# Mutating a nanobody against an ArsR-type helix-turn-helix protein

The target was an HTH arsR-type domain-containing protein from Alphaproteobacteria.

Target sequence: MQKLFKALASEPRRRILSYLAAEPLTVGEIADNFEMTLPSISRHLALLKEAGLVREQKRGQYVLYSLAKERLADQLYEFLAPFCPDAQRITDERGRKGGRSKARALN

Starting nanobody, numbered sequentially rather than by an antibody scheme: EVQLVESGGGLVQAGGSLRLSCAASGFTSSPPYMYWYRQAPGKEREWVAAIAKGGRTYYADSVKGRFTISRDNSKNTVYLQMNSLKPEDTAVYYCNVLNYDSDGNLVDYWGQGTQVTVSS

Here is the predicted structure of the unmutated complex.
Amino acid sequence: MQKLFKALASEPRRRILSYLAAEPLTVGEIADNFEMTLPSISRHLALLKEAGLVREQKRGQYVLYSLAKERLADQLYEFLAPFCPDAQRITDERGRKGGRSKARALN
Amino acid sequence: EVQLVESGGGLVQAGGSLRLSCAASGFTSSPPYMYWYRQAPGKEREWVAAIAKGGRTYYADSVKGRFTISRDNSKNTVYLQMNSLKPEDTAVYYCNVLNYDSDGNLVDYWGQGTQVTVSS
Repeated sequence: MQKLFKALASEPRRRILSYLAAEPLTVGEIADNFEMTLPSISRHLALLKEAGLVREQKRGQYVLYSLAKERLADQLYEFLAPFCPDAQRITDERGRKGGRSKARALN
Repeated sequence: EVQLVESGGGLVQAGGSLRLSCAASGFTSSPPYMYWYRQAPGKEREWVAAIAKGGRTYYADSVKGRFTISRDNSKNTVYLQMNSLKPEDTAVYYCNVLNYDSDGNLVDYWGQGTQVTVSS
């Protein structure tokens, strides 16, 4: 969780994430969008990868970066869930259709 | 539903040319990368070329200078111009698109392939 917030605290890193949300990109393609140097973009990508927010894979002769959308969503959901306790708690207590009613009916 | 349809394959003599096309449909926006792969009988599928949405191109060493990849983003179509064809270029050529699916996972989509046969 701390790595997530450190990663998101940087405006350049949030912009990198927004570009990767639309499409996977190489480091050169990312750098082209920022007027930043390749070493600077590479450092931001390393921090994002350490936080688990991006993945890399080799495609042909190149390394492609992609957003780990499921991990970002899961981490943000886990952070936000305590701030919406009524909706989460009500859903959990009732289950989908059968919490307390099912127990009473069976007795 | 995502579909990739290759066309343009056929029989050609060595030194000849062919132009392959692949129409991609079912995507809401232009795919970020479109690829050509090929597979000769009894061999593993191998990467041939790639083109990014921004137009940057990449080639395997075995085809550099002979093959040219291009794309029309408005039609989501990728092309492979194959010149100076050799018998070793004989293979089934596959179109491949890499994109996020509706759940956000990065997925490879494949066409059914088009046969290219180069006679000596």

Every structure and outcome here was predicted by computation, and none was measured.

## 1. Tyr58Leu and Leu106Tyr

There was reason to expect that Tyr58Leu with Leu106Tyr made binding far weaker than in the starting design, which remained the current lead. Binder Tyr58, in CDR2, had rested against target Tyr62, and Leu106, in CDR3, against target Pro24. The variant could not be placed reliably, so contacts could not explain the loss.

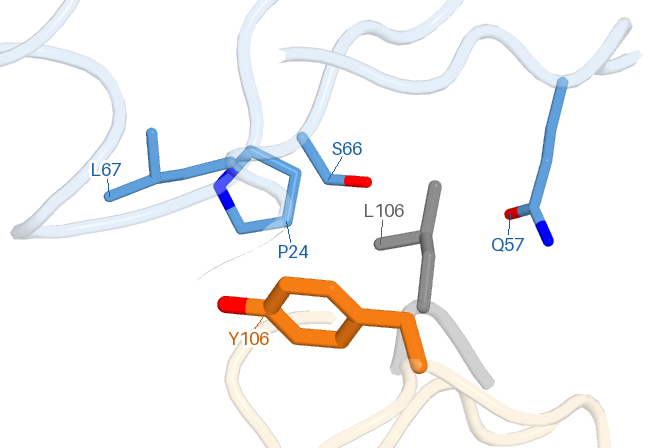
Leu106Tyr near target Pro24, Gln57, Ser66 and Leu67, with the old side chain gray, the new one orange and target residues blue. Each close-up shows one of several predicted models, with close polar atoms joined by dashes; the text counts only contacts that most of the models share.

## 2. Pro32Glu and Ala52Glu

My read on Pro32Glu with Ala52Glu was a large predicted loss in affinity. Binder Pro32, in CDR1, had lain against target Glu23 and Pro24, while Ala52, in CDR2, grazed target Glu29. No dependable pose emerged, but two new carboxylates near target glutamates may have been repelled. Neither was kept.

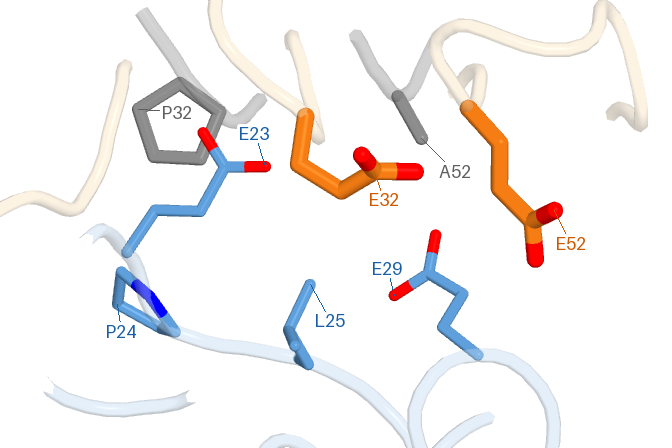
Pro32Glu and Ala52Glu with target Glu23, Pro24, Leu25 and Glu29.

## 3. Leu106Phe

With Leu106Phe, predicted binding came out weaker than for the current lead, still the starting design. The binder's leucine had touched target Pro24. The complex with the larger ring was too uncertain to reveal a cause.

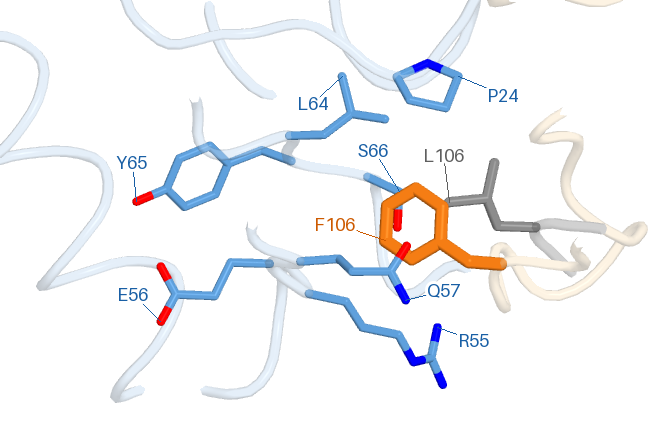
Leu106Phe with target Pro24, Arg55, Gln57 and Ser66.

## 4. Tyr35Glu

Versus the current lead, Tyr35Glu was predicted to bind far better, and it became the new lead. In the binder's CDR1, tyrosine had simply leaned on target Arg59. Glutamate formed a salt bridge with that arginine and a hydrogen bond to target Tyr62, which also gained contacts with binder Tyr33 and Trp47. A smaller polar side chain plausibly suited both partners and let its neighbours settle closer.

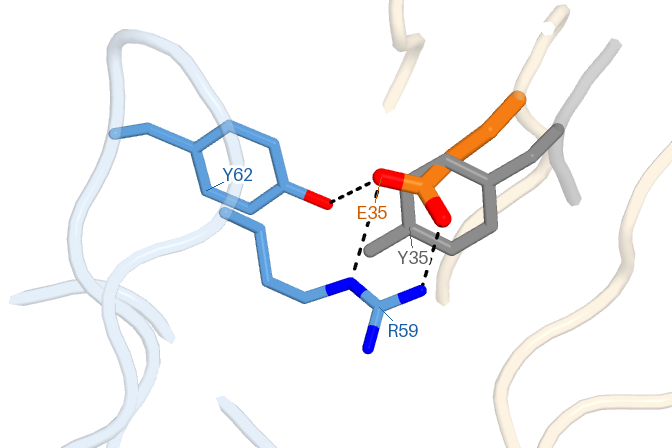
Tyr35Glu with target Arg59 and Tyr62.

## 5. Arg56Met and Leu98Val

For Arg56Met with Leu98Val, the computed verdict was stabilizing for binding, and both were carried forward. In CDR2, binder Arg56 had contacted target Gly28 and Glu29 and formed a salt bridge with Asp32, whereas methionine found no lasting partner. In CDR3, valine kept leucine's contacts with target Arg59 and Leu64. Binder Leu106 newly reached target Ser66, but the contacts did not clearly explain the gain.

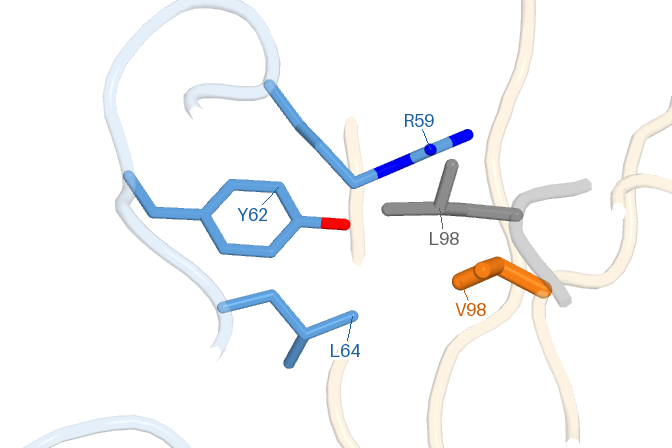
Leu98Val with target Arg59, Tyr62 and Leu64.

## 6. Lys53Arg and Tyr100Trp

For the variant with Lys53Arg and Tyr100Trp, predicted binding deteriorated sharply, and the lead stood. Arginine preserved the CDR2 salt bridge to target Glu23. In CDR3, tryptophan stayed against target Ala22, Glu23 and Pro24 but lost tyrosine's hydrogen bonds to the target backbone at Leu20 and Leu67. Losing that hydroxyl was a plausible cause, although neither mutation was tested alone.

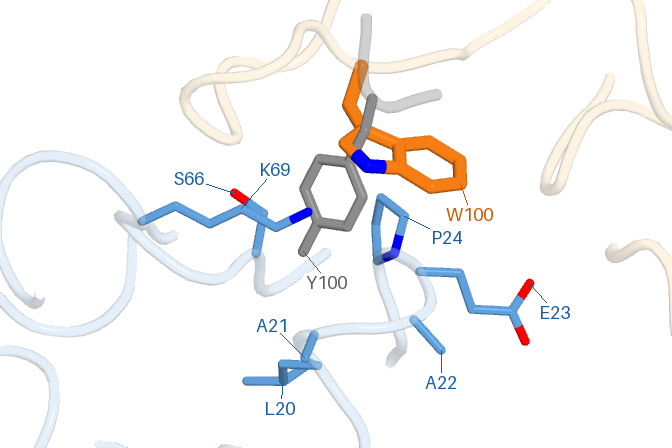
Tyr100Trp with target Leu20, Ala22, Glu23, Pro24 and Ser66.

## 7. Ala52Gly

There was reason to expect that Ala52Gly made binding neither stronger nor weaker. Either binder residue only brushed target Glu29, suggesting that the methyl group contributed little. Alanine stayed.

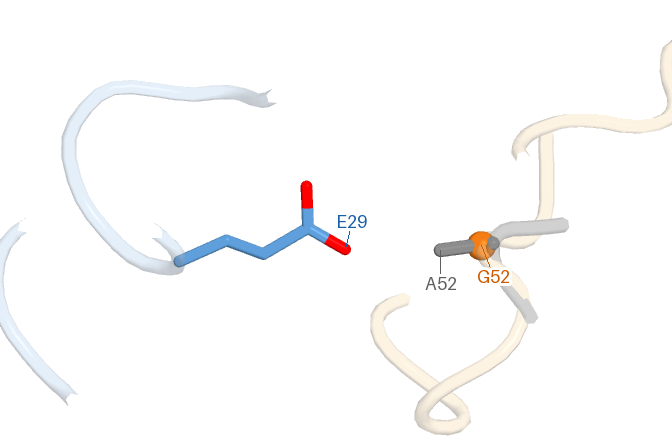
Ala52Gly with target Glu29.

## 8. Tyr33Ile and Leu106Phe

My read on Tyr33Ile with Leu106Phe was a predicted gain in affinity, and this variant became the current lead. In CDR1, isoleucine gave up tyrosine's hydrogen bond to target Glu29 but stayed against target Tyr62 and Leu64. The pose shifted, and binder Tyr58 gained a hydrogen bond to target Thr26.

Where binder Leu106 had reached only target Pro24 and Ser66, phenylalanine also covered the target's strand residues Arg55, Gln57, Leu64 and Tyr65. Leu106Phe alone had fared worse in the starting design, so the ring's value apparently depended on the surrounding mutations.

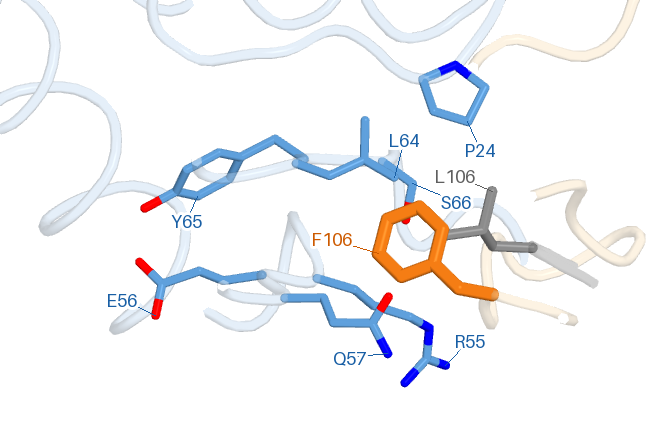
Leu106Phe with target Pro24, Arg55, Gln57, Leu64, Tyr65 and Ser66.

## 9. Ile33Tyr and Met56Arg

With the reversions Ile33Tyr and Met56Arg, modelled binding came out weaker than for the current lead, so neither was kept. Tyrosine regained its hydrogen bond to target Glu29, and arginine its salt bridge to target Asp32. Meanwhile, binder Asp103 lost a salt bridge to target Arg55. Restoring polar contacts on one side may have compromised the fit elsewhere.

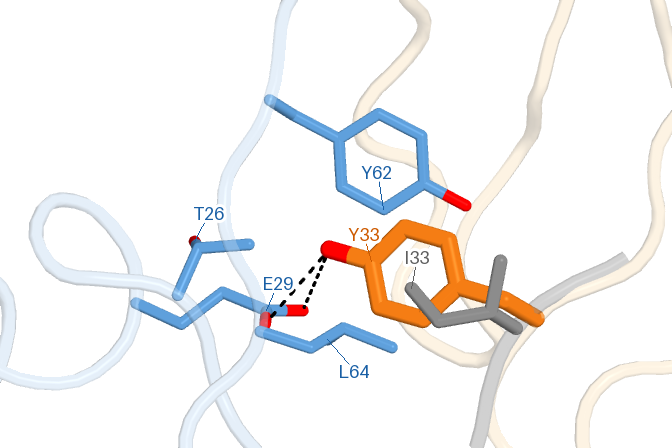
Ile33Tyr with target Thr26, Glu29, Tyr62 and Leu64.

## 10. Glu35Asn and Tyr58Phe

Versus the current lead, Glu35Asn with Tyr58Phe was predicted to bind about equally well and was not adopted. Asparagine lost the salt bridge to target Arg59 but kept the hydrogen bond to target Tyr62. Phenylalanine could not hydrogen-bond to target Thr26, yet still lay against it and Tyr62, and added target Gln61. Neither lost bond seemed indispensable, though new contacts may have compensated.

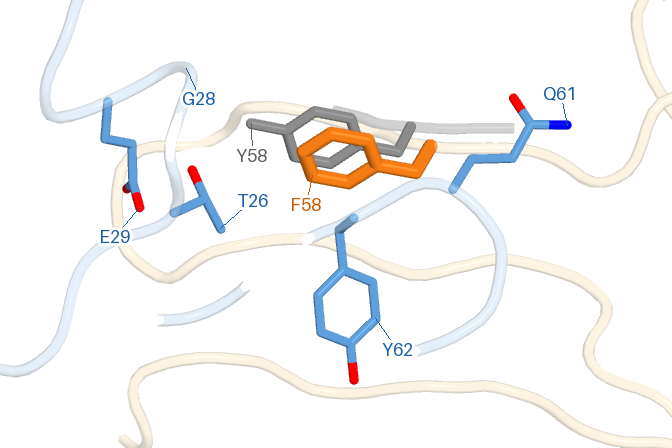
Tyr58Phe with target Thr26, Gln61 and Tyr62.

## 11. Phe106Ser

The computed verdict on Phe106Ser was destabilizing for binding, so phenylalanine stayed. Serine replaced the ring's broad contact across target Pro24 and the strands with a hydrogen bond to target Gln57. Binder Tyr100 picked up contacts nearby, but these apparently could not make up for the lost packing.

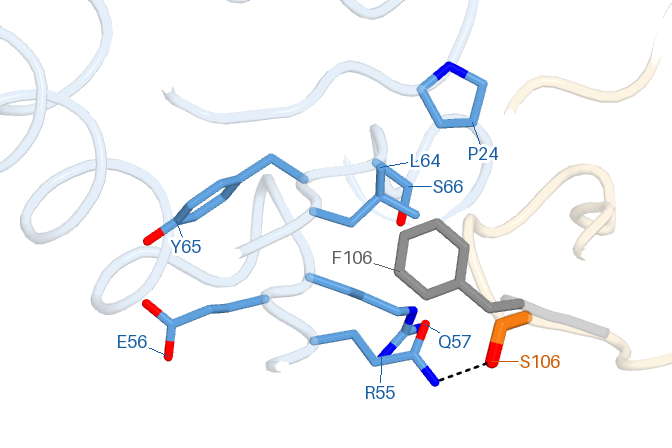
Phe106Ser with target Pro24, Arg55, Gln57 and Leu64.

## 12. Ile33Val and Tyr59Gln

For the variant with Ile33Val and Tyr59Gln, predicted binding persisted essentially unchanged, as did the lead. Valine, branched and nonpolar like isoleucine, still met target Tyr62 and Leu64. At binder position 59, in CDR2, both residues merely skimmed target Gln61, which probably explained the tolerance.

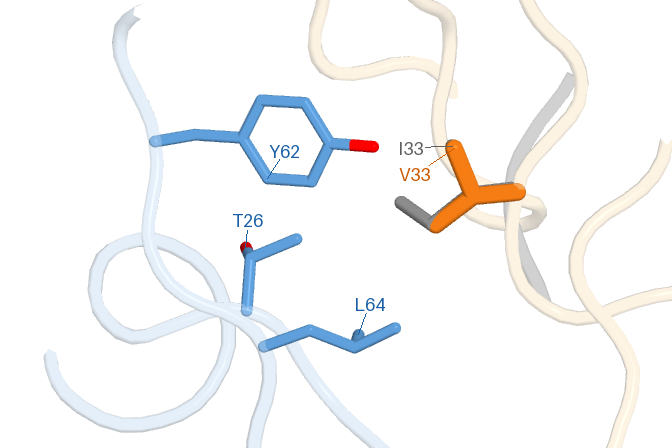
Ile33Val with target Thr26, Tyr62 and Leu64.

## 13. Met56His and Asn105Trp

There was reason to expect that Met56His with Asn105Trp left binding about the same, and neither was retained. Histidine kept methionine's contacts with target Gly28 and Glu29 and added a hydrogen bond to target Asp32. In CDR3, tryptophan stayed against target Arg55 but lost asparagine's hydrogen bond to it. The effects may have cancelled, or both may have been small.

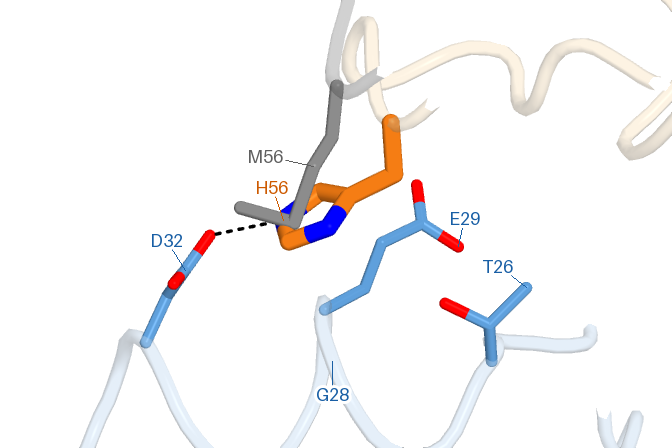
Met56His with target Thr26, Gly28, Glu29 and Asp32.

## 14. Glu35Tyr and Phe106Leu

My read on Glu35Tyr with Phe106Leu was a large predicted loss in affinity, and the lead held. Tyrosine touched target Arg59 and Tyr62 without glutamate's polar bonds, while leucine reached only target Pro24 and Ser66. The loss agreed with variants 4 and 11, although it could not be divided between the two reversions.

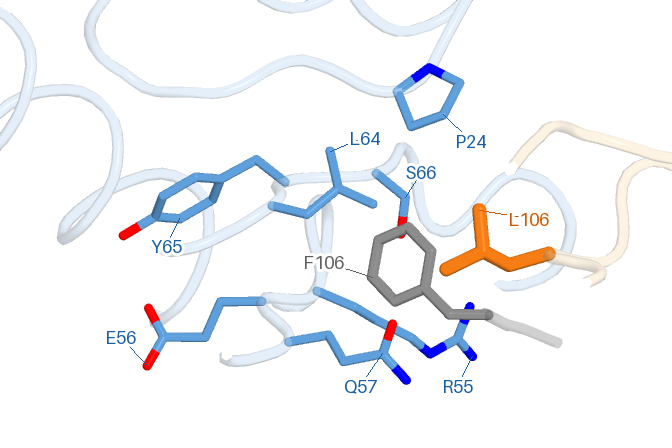
Phe106Leu with target Pro24, Arg55, Leu64 and Ser66.

## 15. Val98Trp and Asp103Met

With Val98Trp and Asp103Met, predicted binding came out far weaker than for the current lead, and both were dropped. Binder Val98 had sat against target Arg59. Binder Asp103, also in CDR3, had paired with target Arg55 and hydrogen-bonded to the target backbone at Lys69 and Glu70. Without a trustworthy pose, crowding by tryptophan remained only a guess.

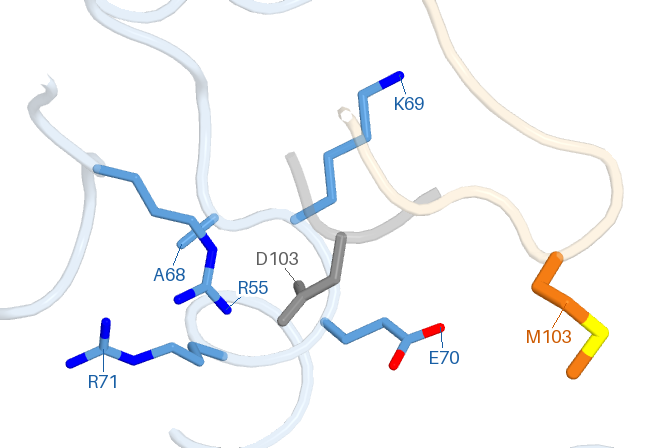
Asp103Met, laid onto the earlier design's pose, with target Arg55, Lys69 and Glu70.

## 16. Tyr58Phe and Phe106Tyr

Versus the current lead, Tyr58Phe with Phe106Tyr was predicted to bind far worse and was set aside. Binder Phe58 again lacked the hydrogen bond to target Thr26. Binder Tyr106 kept most of the ring's packing and added hydrogen bonds to the target backbone at Arg55, Leu64, Tyr65 and Ser66. These contacts did not explain so large a loss, though burying a hydroxyl can cost more in lost hydration than its new bonds repay.

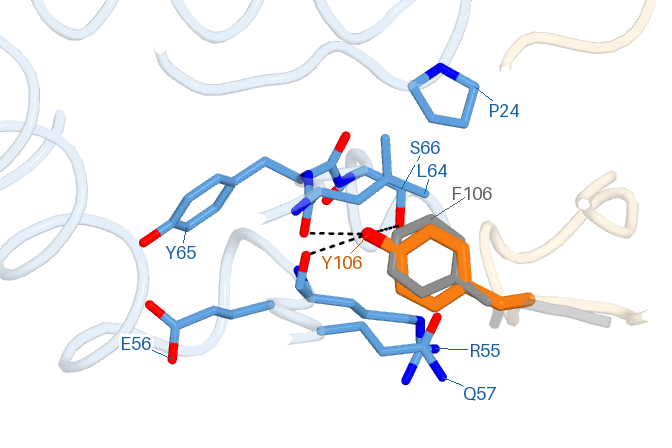
Phe106Tyr with target Arg55, Leu64, Tyr65 and Ser66.

## 17. Tyr59Arg and Asp103Trp

For Tyr59Arg with Asp103Trp, the computed verdict was neutral for binding, leaving the lead in place. Binder position 59 still scarcely reached target Gln61. Tryptophan lost the salt bridge to target Arg55 but made backbone hydrogen bonds to it and to target Lys69. It also removed a negative charge beside target Glu70, which may have offset the loss.

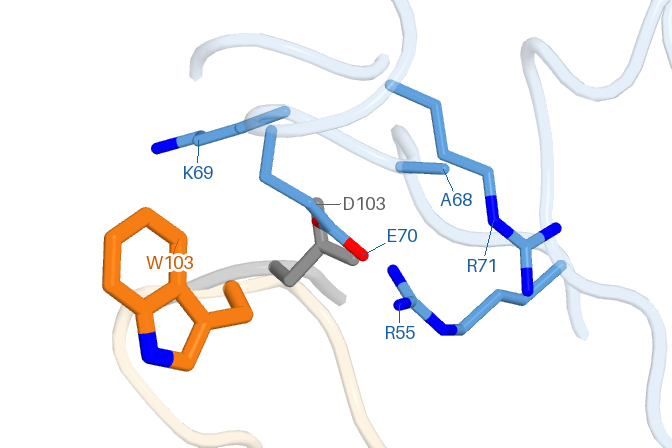
Asp103Trp with target Arg55, Ala68, Lys69 and Glu70.

## 18. Ala52Gly and Phe106Tyr

For the variant with Ala52Gly and Phe106Tyr, predicted binding deteriorated, and neither mutation was kept. Glycine loosened the contact with target Glu29, while tyrosine again hydrogen-bonded to the target's strands. Because Ala52Gly alone had been neutral in an earlier lead, suspicion fell on the added hydroxyl.

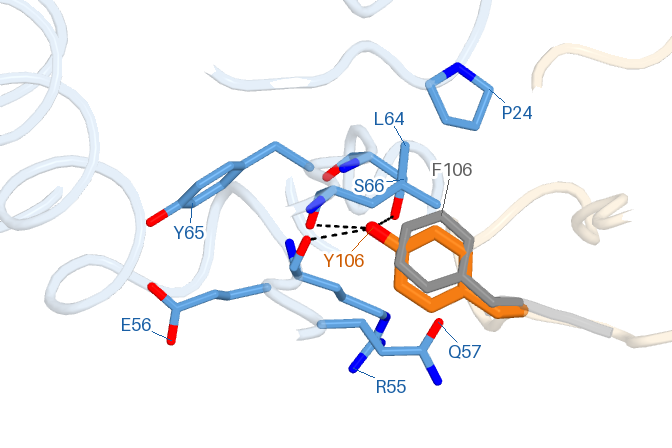
Phe106Tyr with target Pro24, Arg55, Gln57, Leu64 and Ser66.

## What the predictions favored

The best design was variant 8, carrying Tyr33Ile, Tyr35Glu, Arg56Met, Leu98Val and Leu106Phe. It had a confidently modelled interface and was predicted to bind far better than the starting nanobody.

Final sequence: EVQLVESGGGLVQAGGSLRLSCAASGFTSSPPIMEWYRQAPGKEREWVAAIAKGGMTYYADSVKGRFTISRDNSKNTVYLQMNSLKPEDTAVYYCNVVNYDSDGNFVDYWGQGTQVTVSS

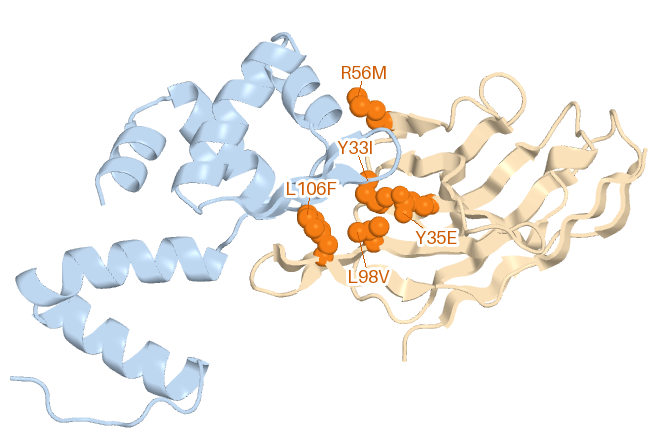
The final complex, with the target pale blue, the binder pale orange and side chains that differ from the start as orange spheres.

The clearest preference was for a compact polar side chain at binder position 35, facing target Arg59 and Tyr62. Glutamate far outdid tyrosine, and asparagine sufficed in a paired variant. At binder position 106, the predictions favored phenylalanine spread across target Pro24 and the strands, though only once the other mutations were present.

Around these, the favored binders had a branched nonpolar residue at 33, an aromatic ring at 58 and valine at 98. They retained Tyr100 against target Pro24, along with salt bridges from binder Lys53 to target Glu23 and from binder Asp108 to target Arg59. Binder positions 59, 103 and 105 tolerated some substitution, and 56 accepted methionine or histidine.

The predictions argued against serine at binder position 106 and, on evidence from paired mutations, against tyrosine there, tryptophan at 98 or 100, and glutamates facing target Glu23 and Glu29. Extra hydrogen bonds or salt bridges did not by themselves guarantee stronger predicted binding.